# Substitutions in a minibinder against Type-1A pilin

The target is Type-1A pilin from Enterobacterales.

Target sequence: MKKNLLASLIAATSIFAVNNALATDGTIDFTGEIIDQACELATGSDALKVNLGKVSKTALPTAGSTAAATKFTIKLINCPATVTTASVKFDAESYLGDDQVIKLKEETGVATGVGIQITDDANTVVPLFTASKNYPLQQNVENNLDFRARYIAKSSTVTPGPANATATFTINYN

Starting binder sequence: SLLMYYVDLTFKNKDGDDVILSAYIQGNKYKVKLGKEKEYKEISKEELKEILKEVEEKIKDDSAQKFVFDKFKKQLD

A model of the two together, with the target as the first chain:
């Protein structure tokens, strides 16, 4: 029957311990890996759930009003000396073609007239599909790339409802 | 320059519990972490494609996740 790849993923990582003692009969085994010189994601940044909380529509009275600014962090570890900065590009559905605003997930009763906006740690808007400013990276520390997410009104008439969104990101090392 | 492509996808397992698949592509490395696993595991490109086929069926009706899924999957073409 069809293989369960989710269970196989766990088992596969358990199986691949290599011991080559039995490969010693007149041979020399060279093993190794050529890697890209890059950071790794720390736990926490790899399952980002940014809770903007419950926000009254009265906090969003006019187009351009913002509410619920909430910090989130992409954490990079084990950065090699050869990369000194990183920038982040966020991809998501845009609000009616406005790349500064993430469209809310389509779902029953979804809030209208509102989207989600990302800023860097200096409160500069990071548009979708566009790399952020460069963040400095240091070796042997956790490197925190701090951003904020907030609701932003796109209409003077915001209606209440679920207000969820999903984005993905790309990190560019320099 | 070197790029990392990252996605989180959330879906229900057969027991009804929320599960998060975290995946990234960096160079020729393909990394995944599922649920409460503490560390990424390196897998082959083909294995990642197979995982993504299974996950797609679980998130296809979530338009926001479908959008980011399609962007991420395109990196495997």
């Amino acid at each position: 029957m069809k293989k369960n790849l989710l269970a196989s993923l766990i088992a596969a990582t358990s199986i691949f311990a290599v011991n080559n003692a039995l490969a010693t009969d007149g041979t020399i085994d060279f093993t190794g890996e050529i890697i890209d010189q890059a950071c790794e994601l720390a736990t926490g940044s790899d399952a980002l759930k940014v809770n903007l909380g419950k926000v009254s529509k009265t906090a969003l009275p006019t187009a351009g009003s913002t509410a619920a600014a909430t910090k989130f962090t992409i954490k990079l570890i084990n950065c090699p000396a050869t990369v000194t900065t990183a920038s982040v590009k966020f991809d998501a559905e845009s609000y009616l073609g406005d790349d500064q605003v993430i469209k809310l997930k389509e779902e029953t009763g979804v809030a209208t007239g509102v989207g989600i906006q990302i800023t860097d740690d200096a409160n500069t808007v990071v548009p979708l599909f566009t790399a952020s400013k460069n963040y400095p990276l240091q070796q042997n520390v956790e490197n925190n790339l701090d951003f904020r997410a907030r609701y932003i009104a796109k209409s003077s008439t915001v209606t209440p409802g679920p207000a969820n969104a999903t984005a993905t990101f790309t990190i560019n090392y320099n | 320059s070197l790029l990392m492509y990252y996605v989180d996808l959330t879906f229900k397992n057969k027991d009804g519990d929320d599960v998060i698949l975290s995946a990234y592509i960096q160079g020729n490395k393909y990394k995944v972490k599922l649920g409460k696993e503490k560390e990424y595991k390196e897998i082959s490109k083909e294995e990642l494609k197979e995982i993504l086929k299974e996950v797609e069926e679980k998130i296809k009706d979530d338009s926001a996740q479908k959008f980011v899924f399609d962007k991420f999957k395109k990196q495997l073409d």

Nothing here is measured in a lab: every structure and every outcome is a computed prediction.

## 1. K29E

Q: Is K29E predicted to be a gain-of-affinity substitution?

A: No, predicted affinity falls far below that of the starting design, which remains the template for further variants. Binder Lys29, in the third strand, has no lasting contact with the target, yet with glutamate the complex cannot be modelled reliably. Charge reversal may disturb the binder itself, but the contacts offer no explanation.

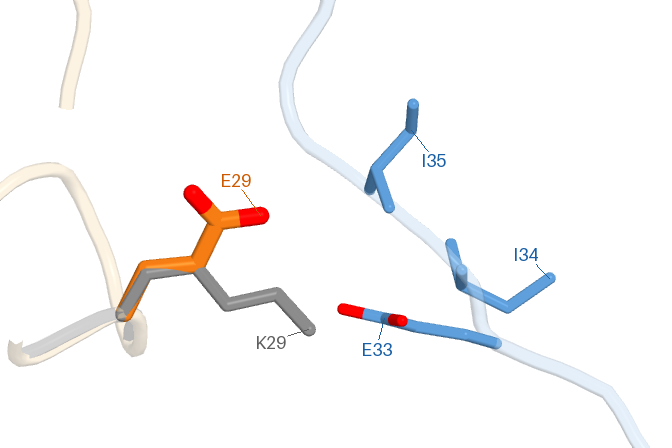
K29E laid onto the template's pose near target Glu33, Ile34 and Ile35, with the old side chain gray, the new one orange and target residues blue. Each close-up shows one of several predicted models, with close polar atoms joined by dashes; the description keeps to bonds found in a majority of the models.

## 2. E54L

Q: Is the E54L variant expected to bind the target less well than the template?

A: Yes, less well, and it is set aside. Glu54, in the binder's first helix, only grazes target Asn4, Leu5 and Leu6. Leucine might seem a good partner for those leucines, but no dependable binding mode emerges. Such faint contacts do not account for the loss.

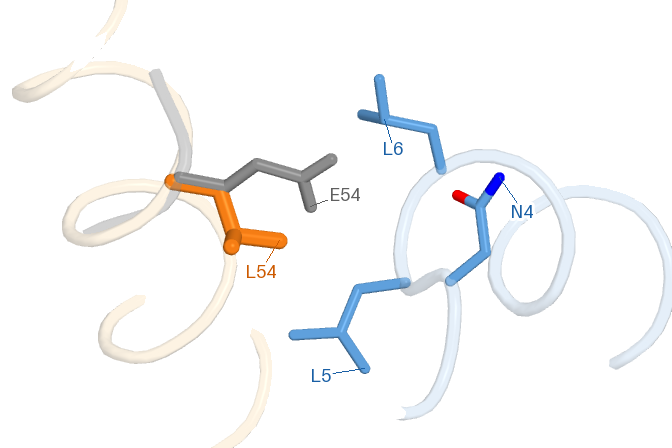
E54L laid onto the template's pose, with target Asn4, Leu5 and Leu6.

## 3. E42Y

Q: Does E42Y improve predicted binding?

A: No, the variant is predicted to bind far worse and is dropped. Binder Glu42 lies in a loop without a steady partner on the target. Exchanging its charge for an aromatic ring leaves the docking uncertain, for reasons the contacts do not reveal.

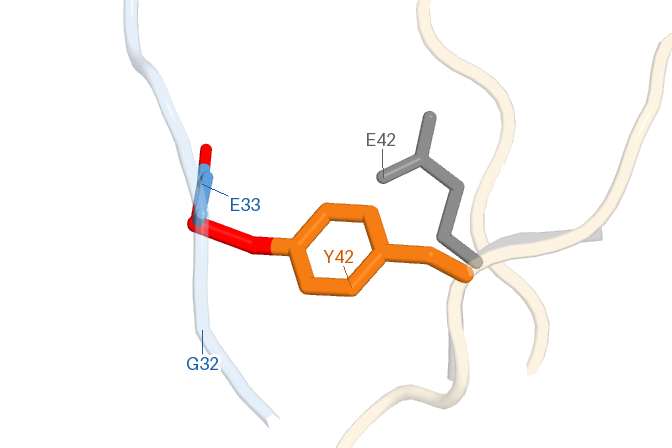
E42Y with target Gly32 and Glu33.

## 4. D62N

Q: Does D62N bring a gain in computed affinity?

A: No, it reduces computed affinity, so aspartate stays. From a binder loop, Asp62 lies against target Lys105 and forms a salt bridge with it. Asparagine has nearly the same shape but no charge, and the variant finds no convincing pose. This suggests that the negative charge is what suits a position facing lysine.

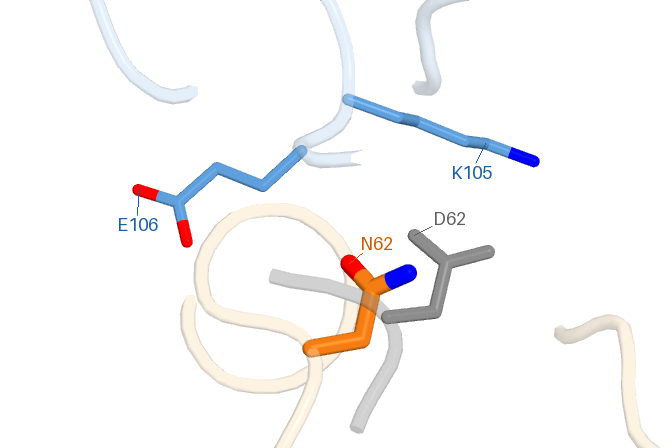
D62N with target Lys105 and Glu106.

## 5. K38F

Q: Is K38F predicted to weaken binding?

A: Yes, by a large margin, and the template stands. Binder Lys38, in a loop, hydrogen-bonds to target Thr43 through its backbone; with phenylalanine, the binder's placement becomes unreliable. A backbone bond needs no particular side chain, so that contact hardly explains the result. Perhaps a bulky aromatic ring suits this loop poorly.

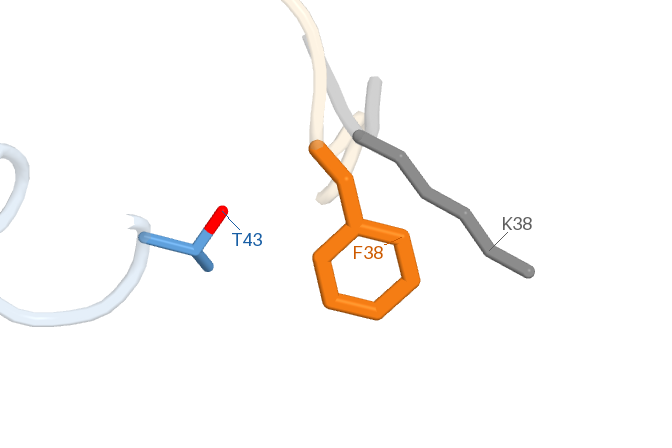
K38F laid onto the template's pose, with target Thr43.

## 6. K71Y

Q: Does K71Y make the binder bind better in the prediction?

A: No, predicted binding is far worse, so lysine is kept. Lys71, in the binder's second helix, meets target Asp91 in a salt bridge. Tyrosine cannot supply that charge, and no trustworthy complex results. The lost pairing may contribute, as may the difficulty of fitting a rigid ring where a flexible chain lies.

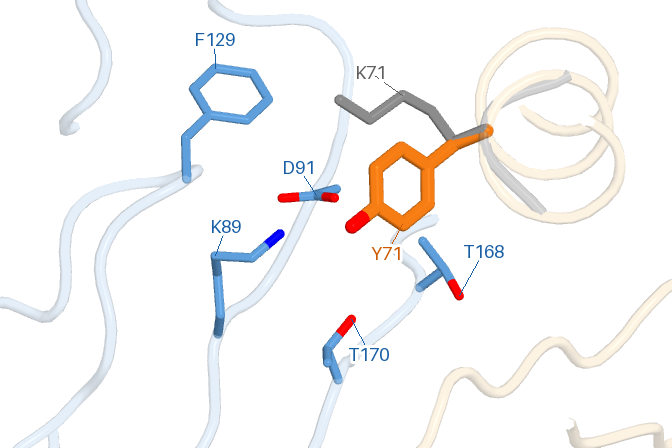
K71Y laid onto the template's pose, with target Lys89, Asp91, Phe129, Thr168 and Thr170.

## 7. L2W

Q: Is L2W expected to raise affinity?

A: No, expected affinity is about the same, and leucine stays. Leu2, in the binder's first strand, touches target Ala38 and Tyr173 and pairs with Tyr173 backbone to backbone. Tryptophan keeps the pairing and the contact with Tyr173 but loses Ala38, so extra bulk apparently buys nothing.

The salt bridge from binder Lys71 to target Asp91 also disappears. Losing that bridge is therefore unlikely to be the whole story behind K71Y.

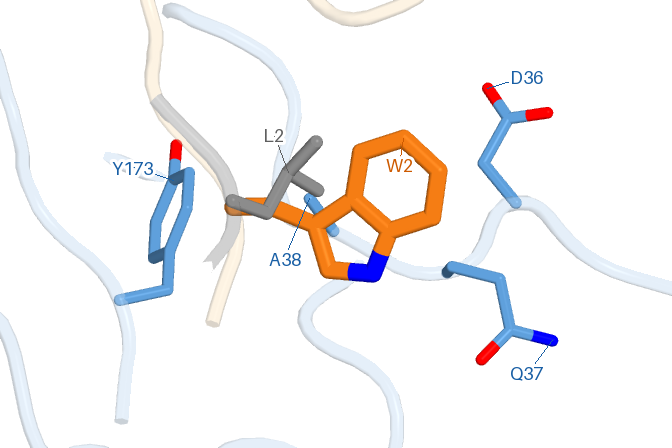
L2W with target Asp36, Gln37, Ala38 and Tyr173.

## 8. Y6F

Q: Does the Y6F variant bind less well than the template, as modelled?

A: Yes, less well, and it is not kept. Binder Tyr6, in the first strand, nestles against target Leu41, Asp46 and Phe169, while its backbone bonds to target Thr168 and Phe169. Its hydroxyl reaches the backbone of target Ala47. Phenylalanine removes only that hydroxyl, yet the pose becomes uncertain, suggesting that the polar tip helps seat the ring in this template.

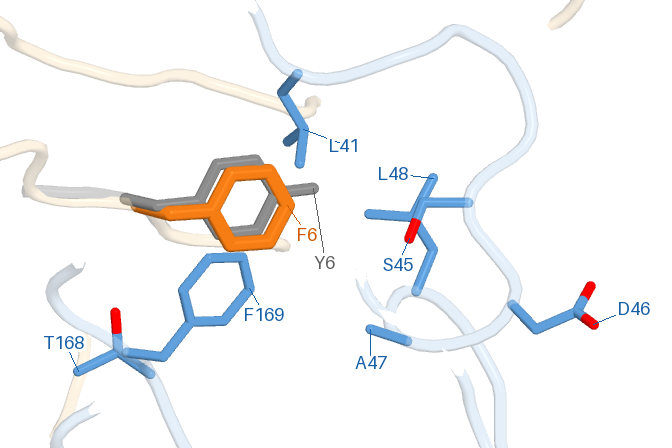
Y6F with target Leu41, Ser45, Asp46, Ala47, Leu48, Thr168 and Phe169.

## 9. F67W

Q: Does F67W strengthen predicted binding?

A: Yes, predicted binding goes up, and this variant becomes the template. Phe67, in the binder's second helix, rests on target Ala92, Glu93 and Phe129. Tryptophan retains these contacts and extends to target Asp91. The broader ring probably covers this patch more fully while preserving the aromatic contact with Phe129.

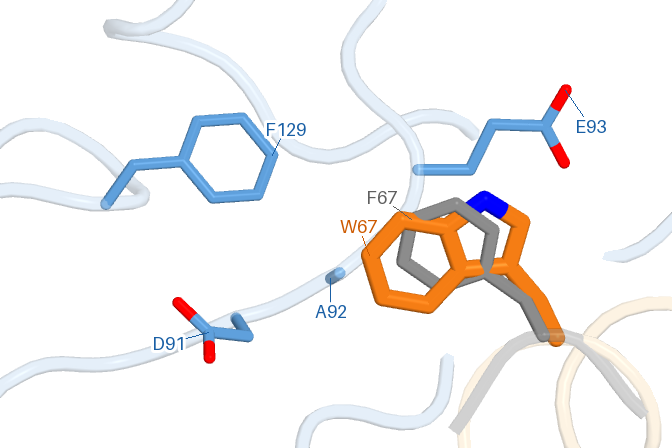
F67W with target Asp91, Ala92, Glu93 and Phe129.

## 10. Y5I

Q: Is Y5I a gain-of-affinity substitution in the prediction?

A: No, predicted affinity drops sharply, so tyrosine remains. Binder Tyr5, in the first strand, lies against target Thr170. Isoleucine generally favors strands, but here it leaves the binder without a well-defined position on the target. A flat ring may cover the threonine in a way that a shorter, branched chain cannot.

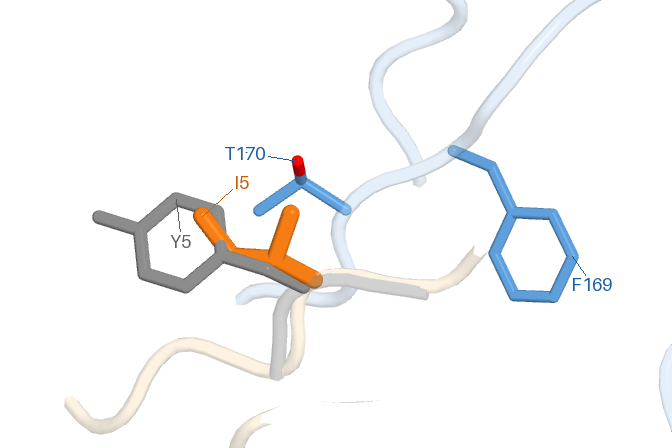
Y5I with target Phe169 and Thr170.

## 11. A64Q

Q: Is the A64Q variant predicted to bind less well than the template?

A: No, it is predicted to bind better, and A64Q joins F67W in the template. Ala64, in the binder's second helix, touches only target Lys105. Glutamine keeps that contact and adds hydrogen bonds to the backbone of target Lys103 and Thr166. Its reach and amide group likely let it use loop backbone that alanine's methyl cannot engage.

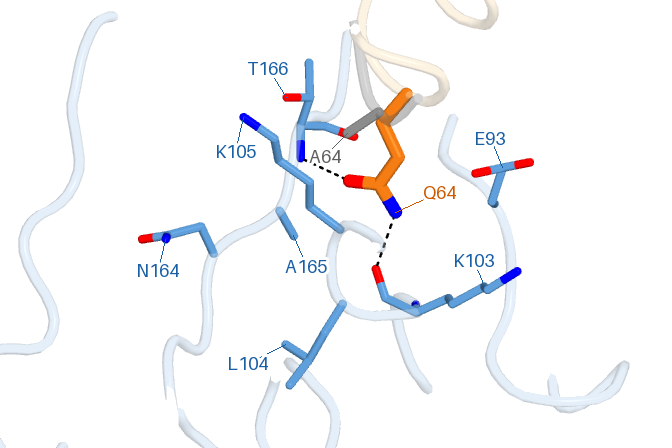
A64Q with target Glu93, Lys103, Leu104, Lys105, Asn164, Ala165 and Thr166.

## 12. D8M

Q: Does D8M lead to better modelled binding?

A: Yes, modelled binding improves, and D8M is carried forward too. Asp8, in the binder's first strand, hydrogen-bonds to the backbone of target Ala47 and Leu48 in the starting design, but merely brushes them in the current template. Methionine settles against target Leu48 and Lys49, whose hydrocarbon portions plausibly suit a flexible nonpolar chain. Binder Tyr24 also gains a hydrogen bond to the backbone of target Leu41, so part of the benefit may be indirect.

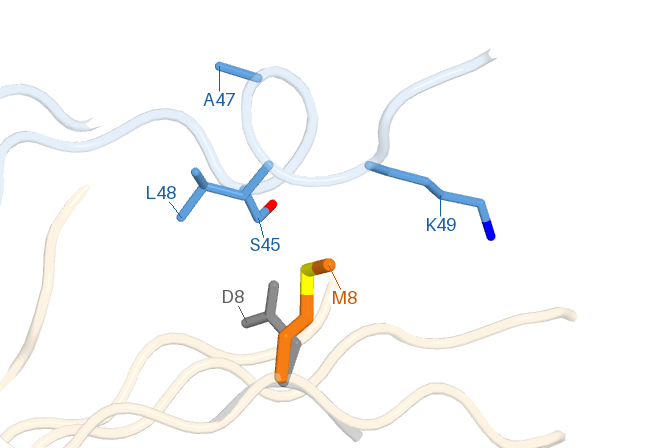
D8M with target Ser45, Ala47, Leu48 and Lys49.

## 13. Q26V

Q: Does Q26V increase predicted affinity?

A: No, predicted affinity is essentially unchanged, and glutamine stays. Gln26, in the binder's second strand, touches target Ala38 and Tyr173 and hydrogen-bonds to Tyr173 and the backbone of target Cys39. Valine keeps only the Ala38 contact, and binder Lys71 loses its bridge to target Asp91. Meanwhile binder Met4 reaches target Tyr173, and binder Lys31 forms a salt bridge with target Glu40. These gains may offset the losses.

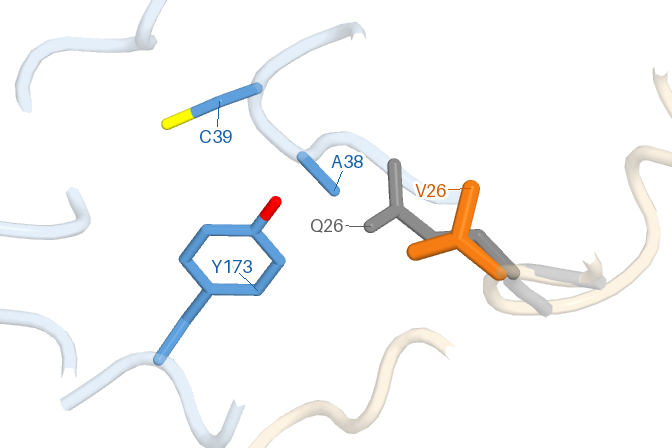
Q26V with target Ala38, Cys39 and Tyr173.

## 14. L3F

Q: Is L3F expected to make the binder bind less well?

A: No, it is expected to bind about as well, and the template is unchanged. Binder Leu3, in the first strand, lies across target Thr170 and Asn172, and phenylalanine does the same. The ring finds no new partner, and these small polar residues probably offer little reward for more hydrophobic surface.

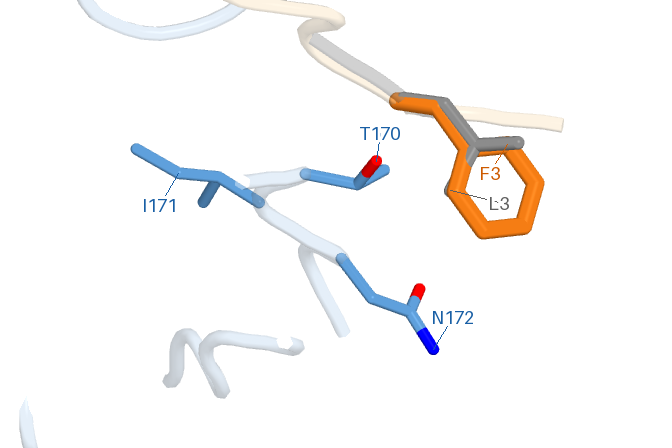
L3F with target Thr170, Ile171 and Asn172.

## 15. E39R

Q: Does E39R help the binder bind, according to the prediction?

A: No, predicted binding stays about the same, so glutamate is retained. Binder Glu39 leans on target Thr43 from a loop, whereas arginine scarcely reaches it. The bridge between binder Lys71 and target Asp91 is lost as well. Threonine is uncharged, which may be why either charge is tolerated beside it.

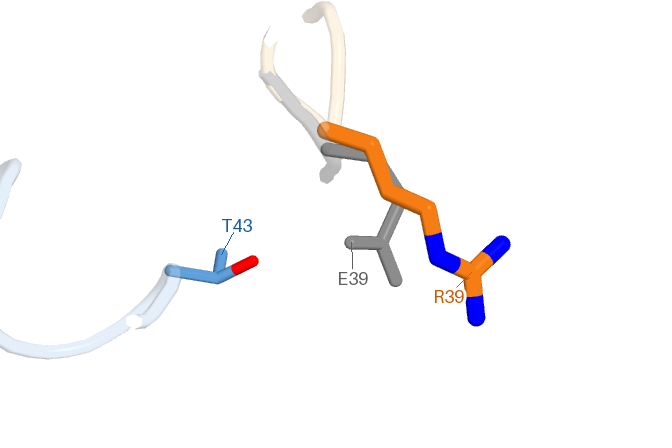
E39R with target Thr43.

## 16. K38P

Q: Is K38P computed to be a gain-of-affinity substitution?

A: No, computed affinity hardly moves, and it is not adopted. In this template, binder Lys38 has only a glancing contact with target Thr43. Proline makes a backbone hydrogen bond to it, presumably through its carbonyl, since it has no backbone NH. Lysine thus appears dispensable, and the K38F result may reflect that particular ring or the earlier template.

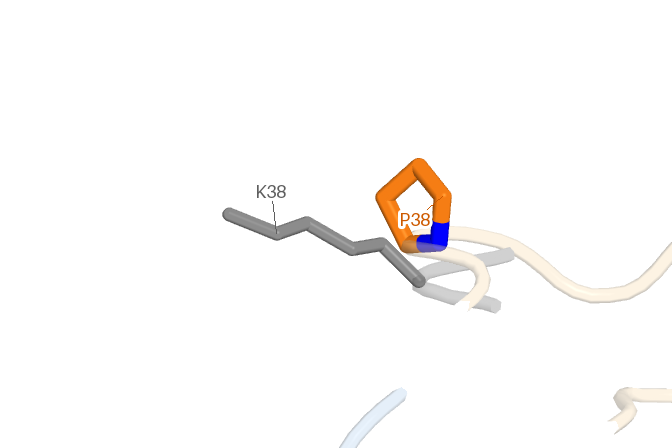
K38P, with no target residue close enough to be drawn.

## 17. Y24E

Q: Is the Y24E variant predicted to bind less well than the template?

A: Yes, far less well, so tyrosine stays. Tyr24, in the binder's second strand, sits against target Leu41 and hydrogen-bonds to its backbone. Glutamate still touches Leu41 but loses the bond, and the binder shifts. Binder Gln26 also loses its hold on target Cys39 and Tyr173. Since Q26V gives up those contacts harmlessly, the likelier cause is replacing a hydroxyl-bearing ring with a charge beside a nonpolar leucine.

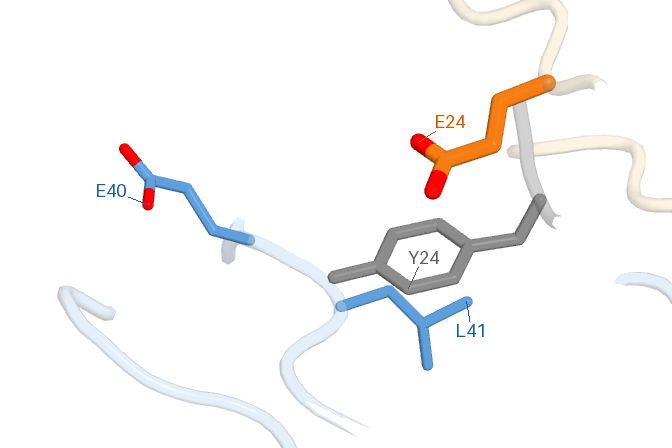
Y24E with target Glu40 and Leu41.

## 18. L3K

Q: Does L3K make predicted binding any better?

A: No, predicted binding is much the same, and leucine is kept. Like leucine, lysine at binder position 3 lies along target Thr170, but it meets target Asn172 with a hydrogen bond in place of packing. Elsewhere, binder Asp62 no longer packs closely against target Lys105. Together with L3F, this suggests a permissive position that accepts varied side chains.

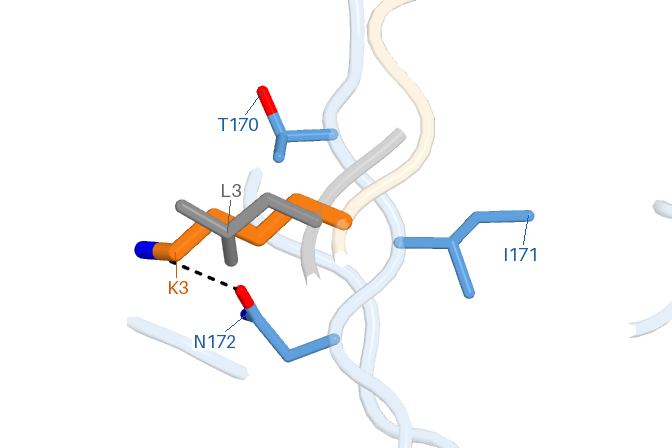
L3K with target Thr170, Ile171 and Asn172.

## What this target wants from a binder

The best design is D8M/A64Q/F67W, with a confidently modelled interface and far better predicted binding than the start.

Final binder sequence: SLLMYYVMLTFKNKDGDDVILSAYIQGNKYKVKLGKEKEYKEISKEELKEILKEVEEKIKDDSQQKWVFDKFKKQLD

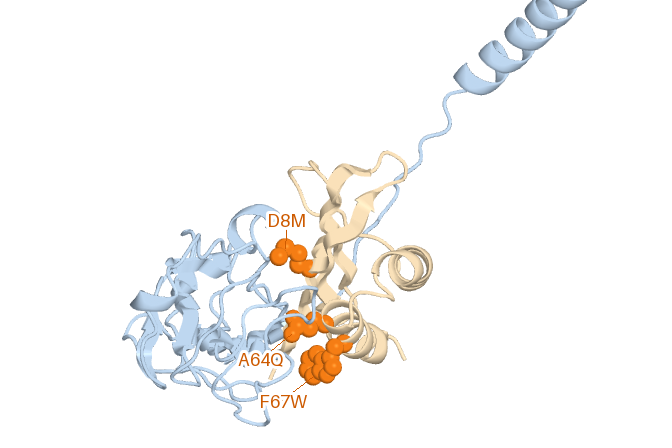
The whole final complex, with the target pale blue, the binder pale orange and the side chains that differ from the start as orange spheres.

The predictions favor a binder strand that pairs with the target's last strand: binder Leu2, Met4 and Tyr6 bond backbone to backbone with target Tyr173, Ile171 and Phe169. Along it, they prefer tyrosine at binder positions 5 and 6, although the Tyr6 bond to target Ala47 is absent from the final model. They also favor a flexible nonpolar chain at position 8, against target Leu48 and Lys49, and tyrosine at position 24, against target Leu41.

In and near the binder's second helix, they favor a broad aromatic at 67 over target Asp91 to Glu93 and Phe129, an amide at 64 that reaches the target's backbone, an acid at 62 facing target Lys105, and lysine at 71 beside target Asp91.

Binder positions 2, 3, 26 and 39 tolerate the substitutions tried, without predicted gain. The predictions argue against a negative charge at 24 and aromatic rings at 38, 42 or 71. They also disfavor K29E and E54L, a reminder that residues with little or no target contact are not necessarily free to change.